Mutations in a minibinder against a Paenibacillus winged helix-turn-helix regulator

The binder covers a mostly helical surface on its target, a winged helix-turn-helix transcriptional regulator from Paenibacillus. Exposed leucine, proline and aromatic side chains make up much of this surface, with histidine, glutamine and arginine alongside. The binder is a 66-residue miniprotein that meets it with two helices and a short N-terminal loop.

Target sequence: MGKTEYRCLVDAALEVIGAKWKPLIIHQLCRRPRRFRELERAVPFITRKMLVQHLRELEAHGIVHRKIIPAKPVLVEYSITDYGTTLYPVLQQLSDWGRQHLERDGEG

Starting binder sequence: MRKLTKEEQLRLARFLFYLLMRGAYDYLEEQIKKGNSEKGLEKTRKMKAKIKEWYEREVEEIENEN

All structures here, and all verdicts on whether binding rises, falls or holds, come from computation rather than measurement. Each variant is compared with its parent, the best design up to that point.

The first variant combines L20M, M47E, E58V and E61Q, and computed binding goes down. In the parent, binder Leu20 rests on target Leu24 and Pro44, and Met47 on target Phe45. Binder Glu58 hydrogen bonds to target His27 and Gln28 and, like Glu61, forms a salt bridge with target Arg31. The variant has no reliable pose, but removing acids near an arginine and placing one beside a phenylalanine are both plausible costs.

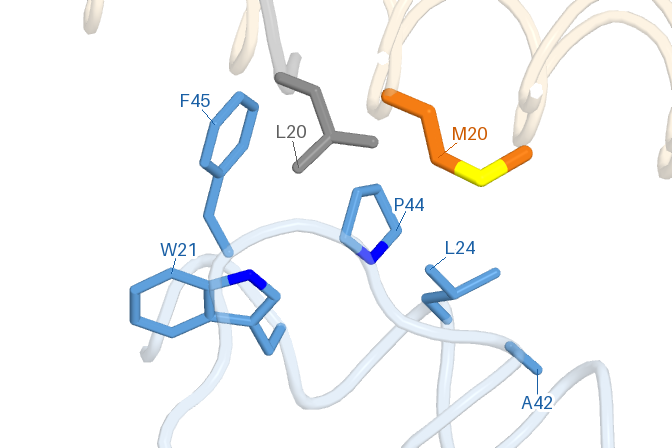
L20M near target Leu24, Pro44 and Phe45, with the old side chain gray, the new one orange and target residues blue. In every panel, a dashed line is a polar contact in that particular model; the text goes by what most predictions agree on, which may be fewer bonds.

Q9N, F15Y, R57E and I62V together are expected to reduce affinity. Binder Gln9 hydrogen bonds to target Arg31, which Ile62 only grazes, while Phe15 lies on target Ser95 and Arg57 has no steady partner. Asparagine may fall short of the arginine, and tyrosine adds a hydroxyl that needs accommodating. Without a dependable model of this complex, neither idea can be checked.

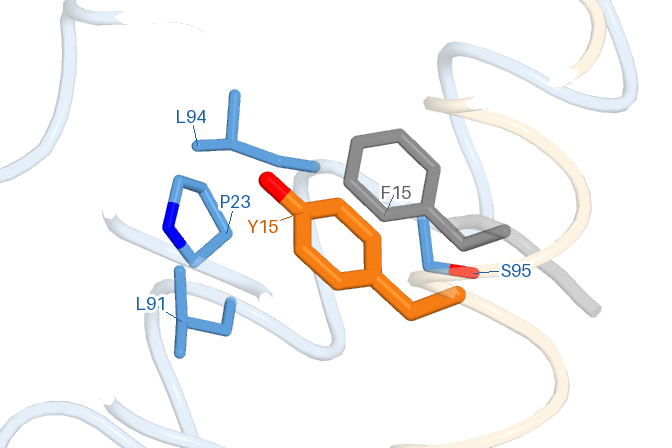
F15Y beside target Pro23, Leu91, Leu94 and Ser95.

The pair E8T and W54T is inferior by the score. Binder Glu8 makes backbone hydrogen bonds with target Tyr88 and Gln92. Binder Trp54 covers target Leu24 and Pro44 and hydrogen bonds to the backbone of Ala42. The variant's placement is uncertain, though threonine is probably too small to do both of the tryptophan's jobs.

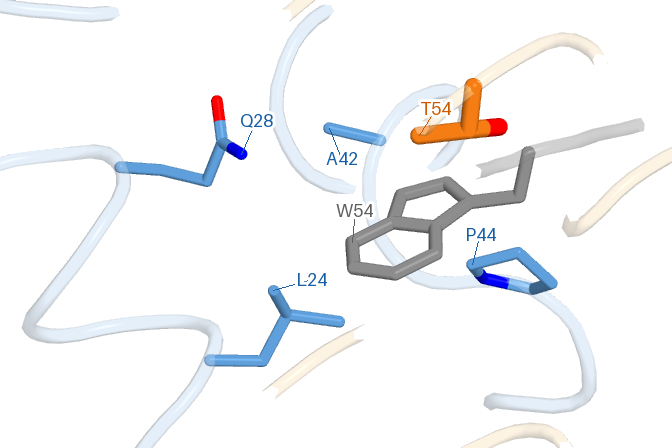
W54T among target Leu24, Gln28, Ala42 and Pro44.

With L4I, L12G, L16G and E56K, computed binding goes up sharply, and this variant becomes the parent. Binder Leu12 lay against target His27 and Tyr88, and Leu16 against Pro23, Leu24 and His27, whereas the glycines only brush the surface. Binder Ile4 keeps target Tyr88 but gives up Cys30, and position 56 has no steady contact before or after. Meanwhile, binder Phe15 gains target Pro23, and Leu19 gains Pro23 and Leu24. Glycine usually destabilizes a helix, but here losing the leucines may let the first helix settle closer to the target. The gain belongs to the four mutations as a group.

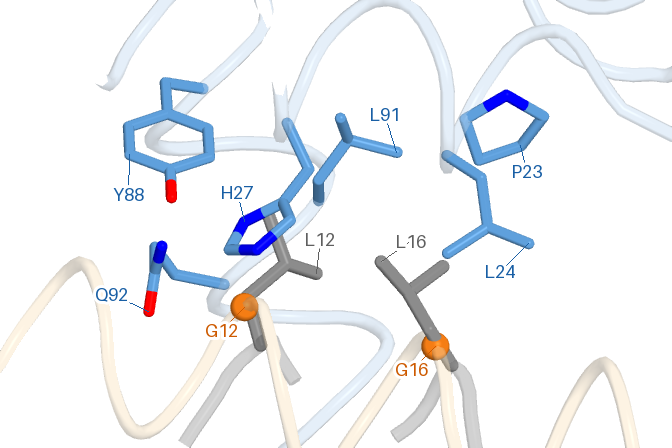
L12G and L16G facing target Pro23, Leu24, His27, Tyr88 and Gln92.

A variant carrying E8F, M47Q, W54F and E61V is expected to reduce affinity greatly, and no pose can be trusted. Phenylalanine keeps binder position 54 aromatic but lacks the ring NH that tryptophan can offer the backbone of target Ala42. The other mutations replace binder residues that touch target Gln92, Phe45 and Arg31, so the loss could have several sources.

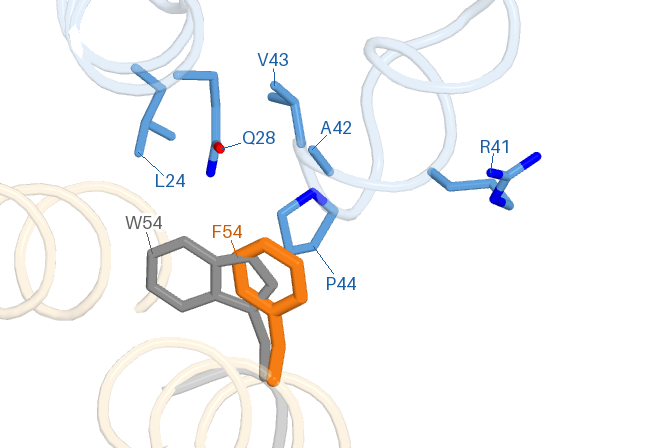
W54F, with the variant laid onto the parent's pose, near target Leu24, Ala42 and Pro44.

G16K with Y18L is far inferior by the score. Binder Gly16 sits just off target Leu24, and Tyr18 makes no steady contact. The complex cannot be modelled with confidence, but a long, charged lysine would plausibly crowd the close approach that glycine allows.

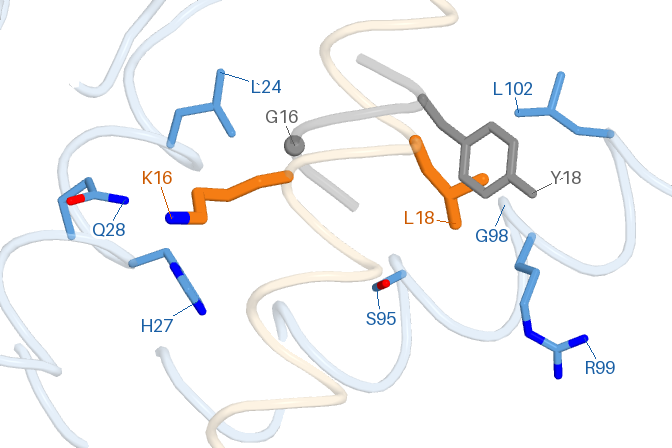
G16K and Y18L with target Leu24, His27, Gln28, Arg99 and Leu102.

Computed binding goes down with A13L and Y18D. Binder Leu13 packs against target His27, which alanine only skimmed, and Ile4 picks up target Arg31. However, binder Glu58 loses its hydrogen bond to His27, and Leu19 leaves target Leu24. The added bulk may displace more useful contacts. Binder Asp18 has no steady partner, but aspartate is a poor helix former and could also contribute.

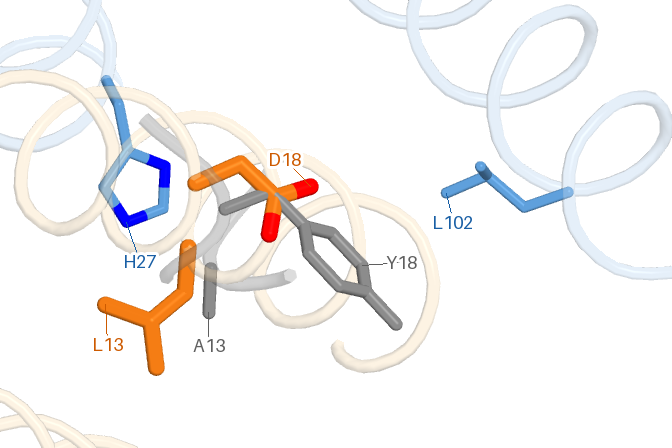
A13L and Y18D with target His27 and Leu102.

L19I and E58Y bring a large drop in predicted affinity and leave the binding mode unresolved. Binder Leu19 lies on target Pro23 and Leu24, where a side chain branching closer to the backbone may fit less well. Tyrosine at binder position 58 cannot form the salt bridge with target Arg31, and may be too bulky to keep the hydrogen bonds to His27 and Gln28.

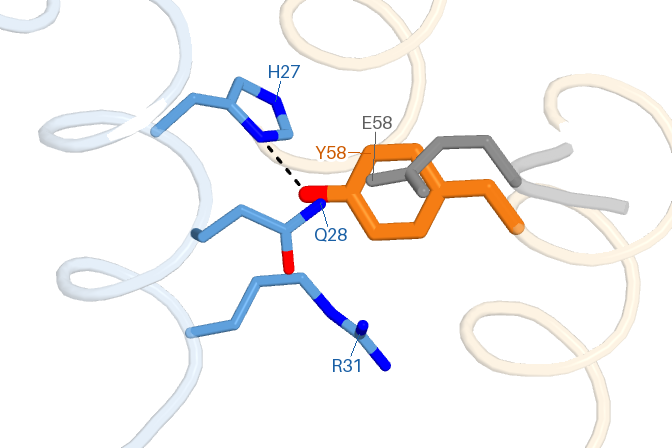
E58Y beside target His27, Gln28 and Arg31.

Combining E8P with L19V is expected to reduce affinity. Binder Pro8 still makes backbone hydrogen bonds, now with target Tyr88 as well as Gln92, so these do not require glutamate. Binder Val19 touches target Lys20 in place of Pro23 and Leu24, while Phe15 gains target His27, Tyr88 and Gln92. The valine's lost hydrophobic packing may outweigh those gains, although the proline could carry a cost too.

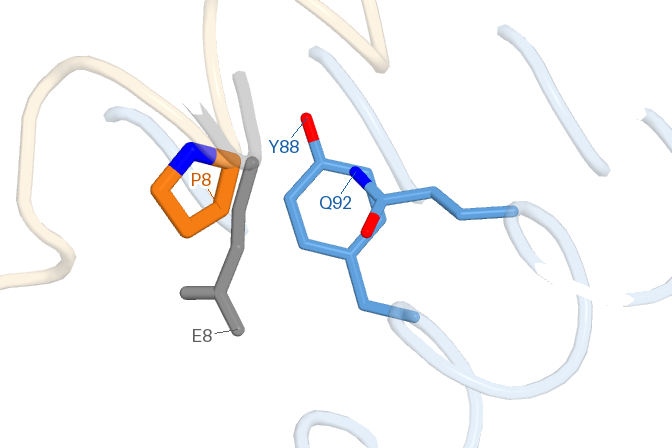
E8P next to target Tyr88 and Gln92.

When E8T is paired with L20P, computed binding goes down steeply and no convincing pose remains. In the parent, binder Glu8 lies against target Gln92, and Leu20 against Trp21, Leu24 and Pro44. Proline this far into a helix breaks the backbone hydrogen bonding and offers less side chain for packing, which makes it the likelier culprit, though the threonine is not cleared.

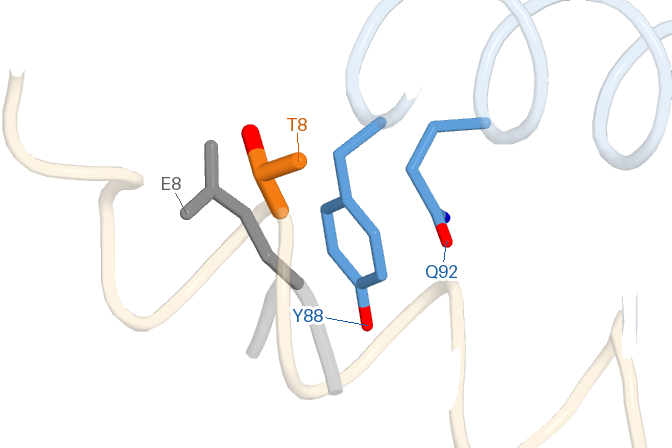
E8T next to target Tyr88 and Gln92.

G12F and L20Y make a variant that is much inferior by the score. Binder Gly12 lies just clear of target His27, Tyr88 and Gln92, where a phenyl ring may not fit. Tyrosine at binder position 20 would bring a larger, more polar group to target Trp21, Leu24 and Pro44. Crowding at either site is only an inference, since the pose is uncertain.

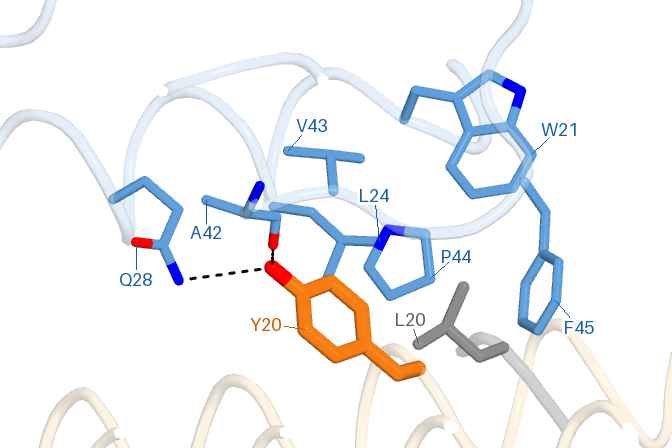
L20Y among target Trp21, Leu24, Pro44 and Phe45.

G16L together with Y18D lowers computed binding. The restored binder Leu16 again covers target Pro23, Leu24 and His27, but Phe15 loses Pro23 and Leu19 loses Leu24. This fits the idea that a side chain at position 16 holds its neighbours off the target. Y18D also appeared in the A13L variant, which lost the same Leu19 contact, so the aspartate may share responsibility.

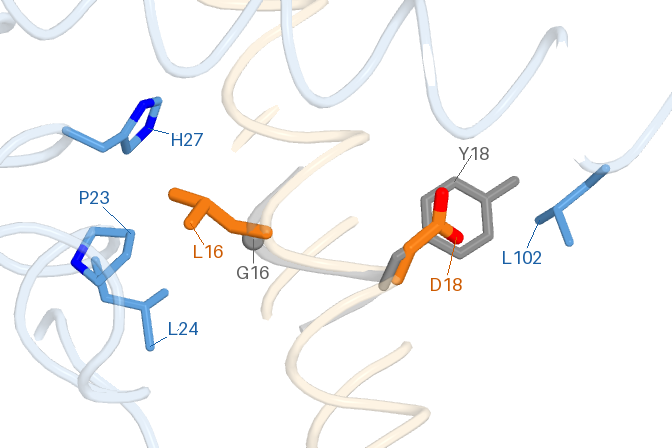
G16L and Y18D with target Pro23, Leu24, His27 and Leu102.

The set E8V, F15L, E61Y and I62W is expected to reduce affinity substantially. Leucine at binder position 15 offers target Pro23 and Ser95 less surface than phenylalanine, and valine replaces the glutamate lying on target Gln92. Near target Arg31, bulky rings replace the salt bridge of binder Glu61 and the packing of Ile62. No reliable structure emerges to separate these effects.

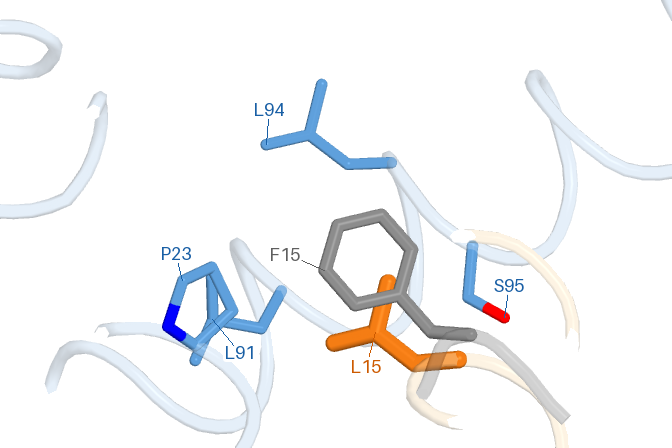
F15L beside target Pro23, Leu91, Leu94 and Ser95.

Computed binding falls a long way with Q9H and F15K. Binder His9 packs against target Cys30 and Arg31 but lacks the glutamine's hydrogen bond. Binder Lys15 hydrogen bonds to target Ser95, yet neither it nor Leu19 holds on to Pro23. A new polar bond, even with binder Met1 gaining target Thr85, appears to be poor compensation for that hydrophobic cover.

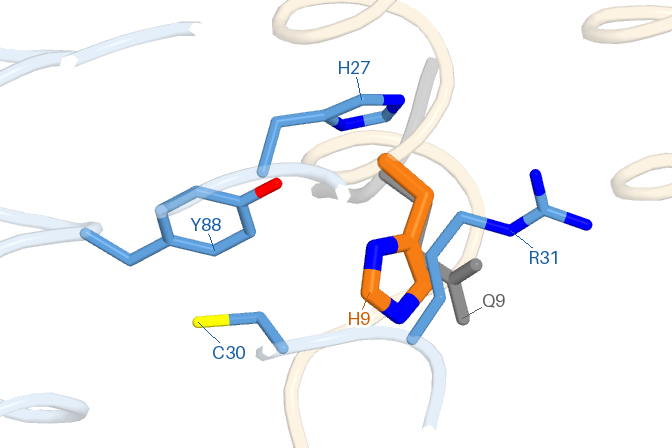
Q9H among target His27, Cys30, Arg31 and Tyr88.

I4M, G12A, W54Q and E65V are together far inferior by the score, with no dependable pose. They alter the binder residue on target Tyr88, remove the tryptophan over Leu24 and Pro44, and take a salt bridge from Arg31. Alanine at binder position 12 adds only a methyl group, and in this company there is no telling whether it is tolerated.

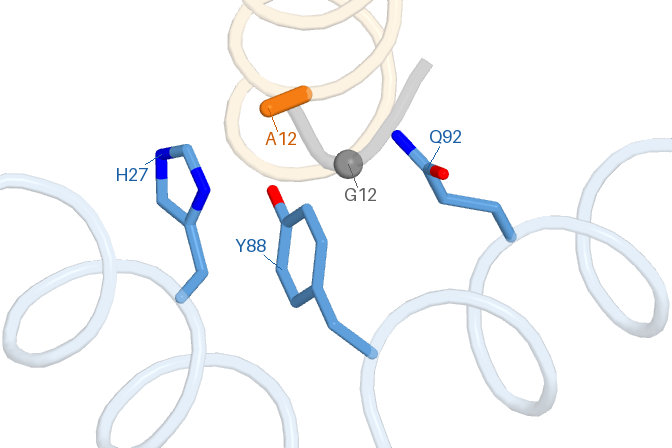
G12A facing target His27, Tyr88 and Gln92.

For Q9N, F15K, I51S and E61S, predicted affinity is much lower. Binder Asn9 makes only glancing contact with target Arg31, as do Lys15 with Ser95 and Ser51 with Phe45. Binder Ser61 reduces a salt bridge with Arg31 to a hydrogen bond, and Leu19 loses target Leu24. There are gains, including a salt bridge from binder Asp26 to target Lys20, but they apparently cannot offset the thinner packing.

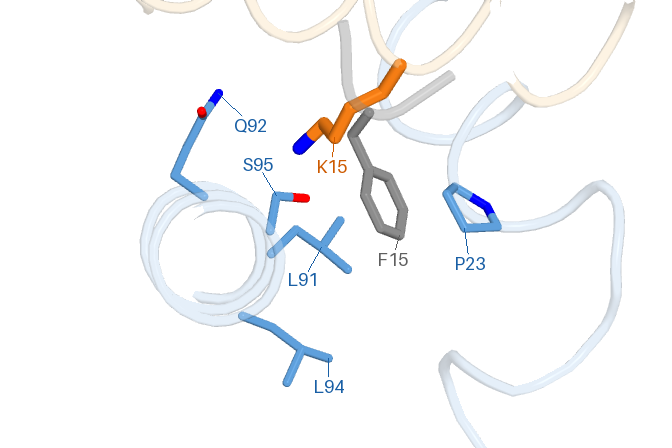
F15K near target Pro23, Leu91, Gln92 and Ser95.

Q9L with I51T is expected to enhance affinity, and both mutations pass into the new parent. Binder Leu9 trades the hydrogen bond to target Arg31 for packing across Cys30, Arg31 and Tyr88, which suggests that this spot suits an aliphatic side chain. Binder Thr51 largely withdraws from target Phe45, but Leu20 now reaches it. Binder Met1 also gains target Thr85, and Arg2 hydrogen bonds to its backbone. The leucine is the more obvious source of the benefit, although it is not tested alone.

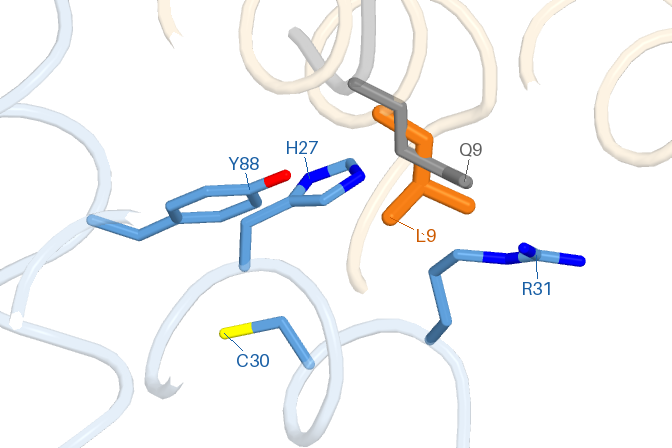
Q9L among target His27, Cys30, Arg31 and Tyr88.

Adding G23K and K39A gives a variant that is superior by the score, and both are kept. Where binder Gly23 scarcely reached target Lys20, Lys23 hydrogen bonds to that residue's backbone and lays its long chain against Lys20 and Trp21. Binder position 39 has no steady contact as either lysine or alanine. The extended interface probably explains the gain, though an indirect effect of K39A is possible.

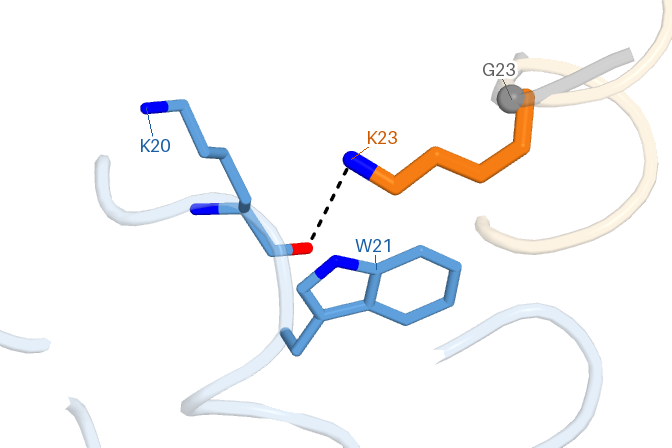
G23K beside target Lys20 and Trp21.

This variant is the best overall, with a confidently modelled interface and far higher predicted affinity than the start. It carries L4I, Q9L, L12G, L16G, G23K, K39A, I51T and E56K.

Final binder sequence: MRKITKEELLRGARFGFYLLMRKAYDYLEEQIKKGNSEAGLEKTRKMKAKTKEWYKREVEEIENEN

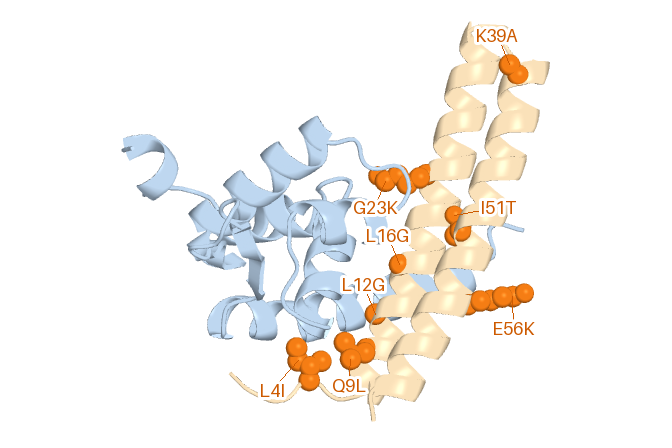
The final complex, with the target pale blue, the binder pale orange and side chains that differ from the start as orange spheres.

Allowing that every mutation was tested in combination, the predictions favor a first helix with large hydrophobic side chains next to very small ones. Glycines at binder positions 12 and 16 appear to leave room for Phe15 to span target Pro23, His27, Tyr88, Leu91, Gln92 and Ser95. Binder Leu19 and Leu20 cover the patch formed by target Trp21, Pro23, Leu24, Pro44 and Phe45. At one end, aliphatic residues at binder positions 4 and 9 suit target Cys30 and Tyr88. At the other, a lysine at 23 reaches target Lys20 and Trp21.

On the second helix, the predictions favor keeping Trp54 for its packing and its hydrogen bond to the backbone of target Ala42, and Met47 against target Phe45. They also favor glutamates at binder positions 58, 61 and 65 around target Arg31, with Glu58 bonding to His27 and Gln28. They argue against bulk at binder positions 12, 13 and 16, lysine at 15, isoleucine or valine at 19, proline or tyrosine at 20, and stripping acids away from target Arg31.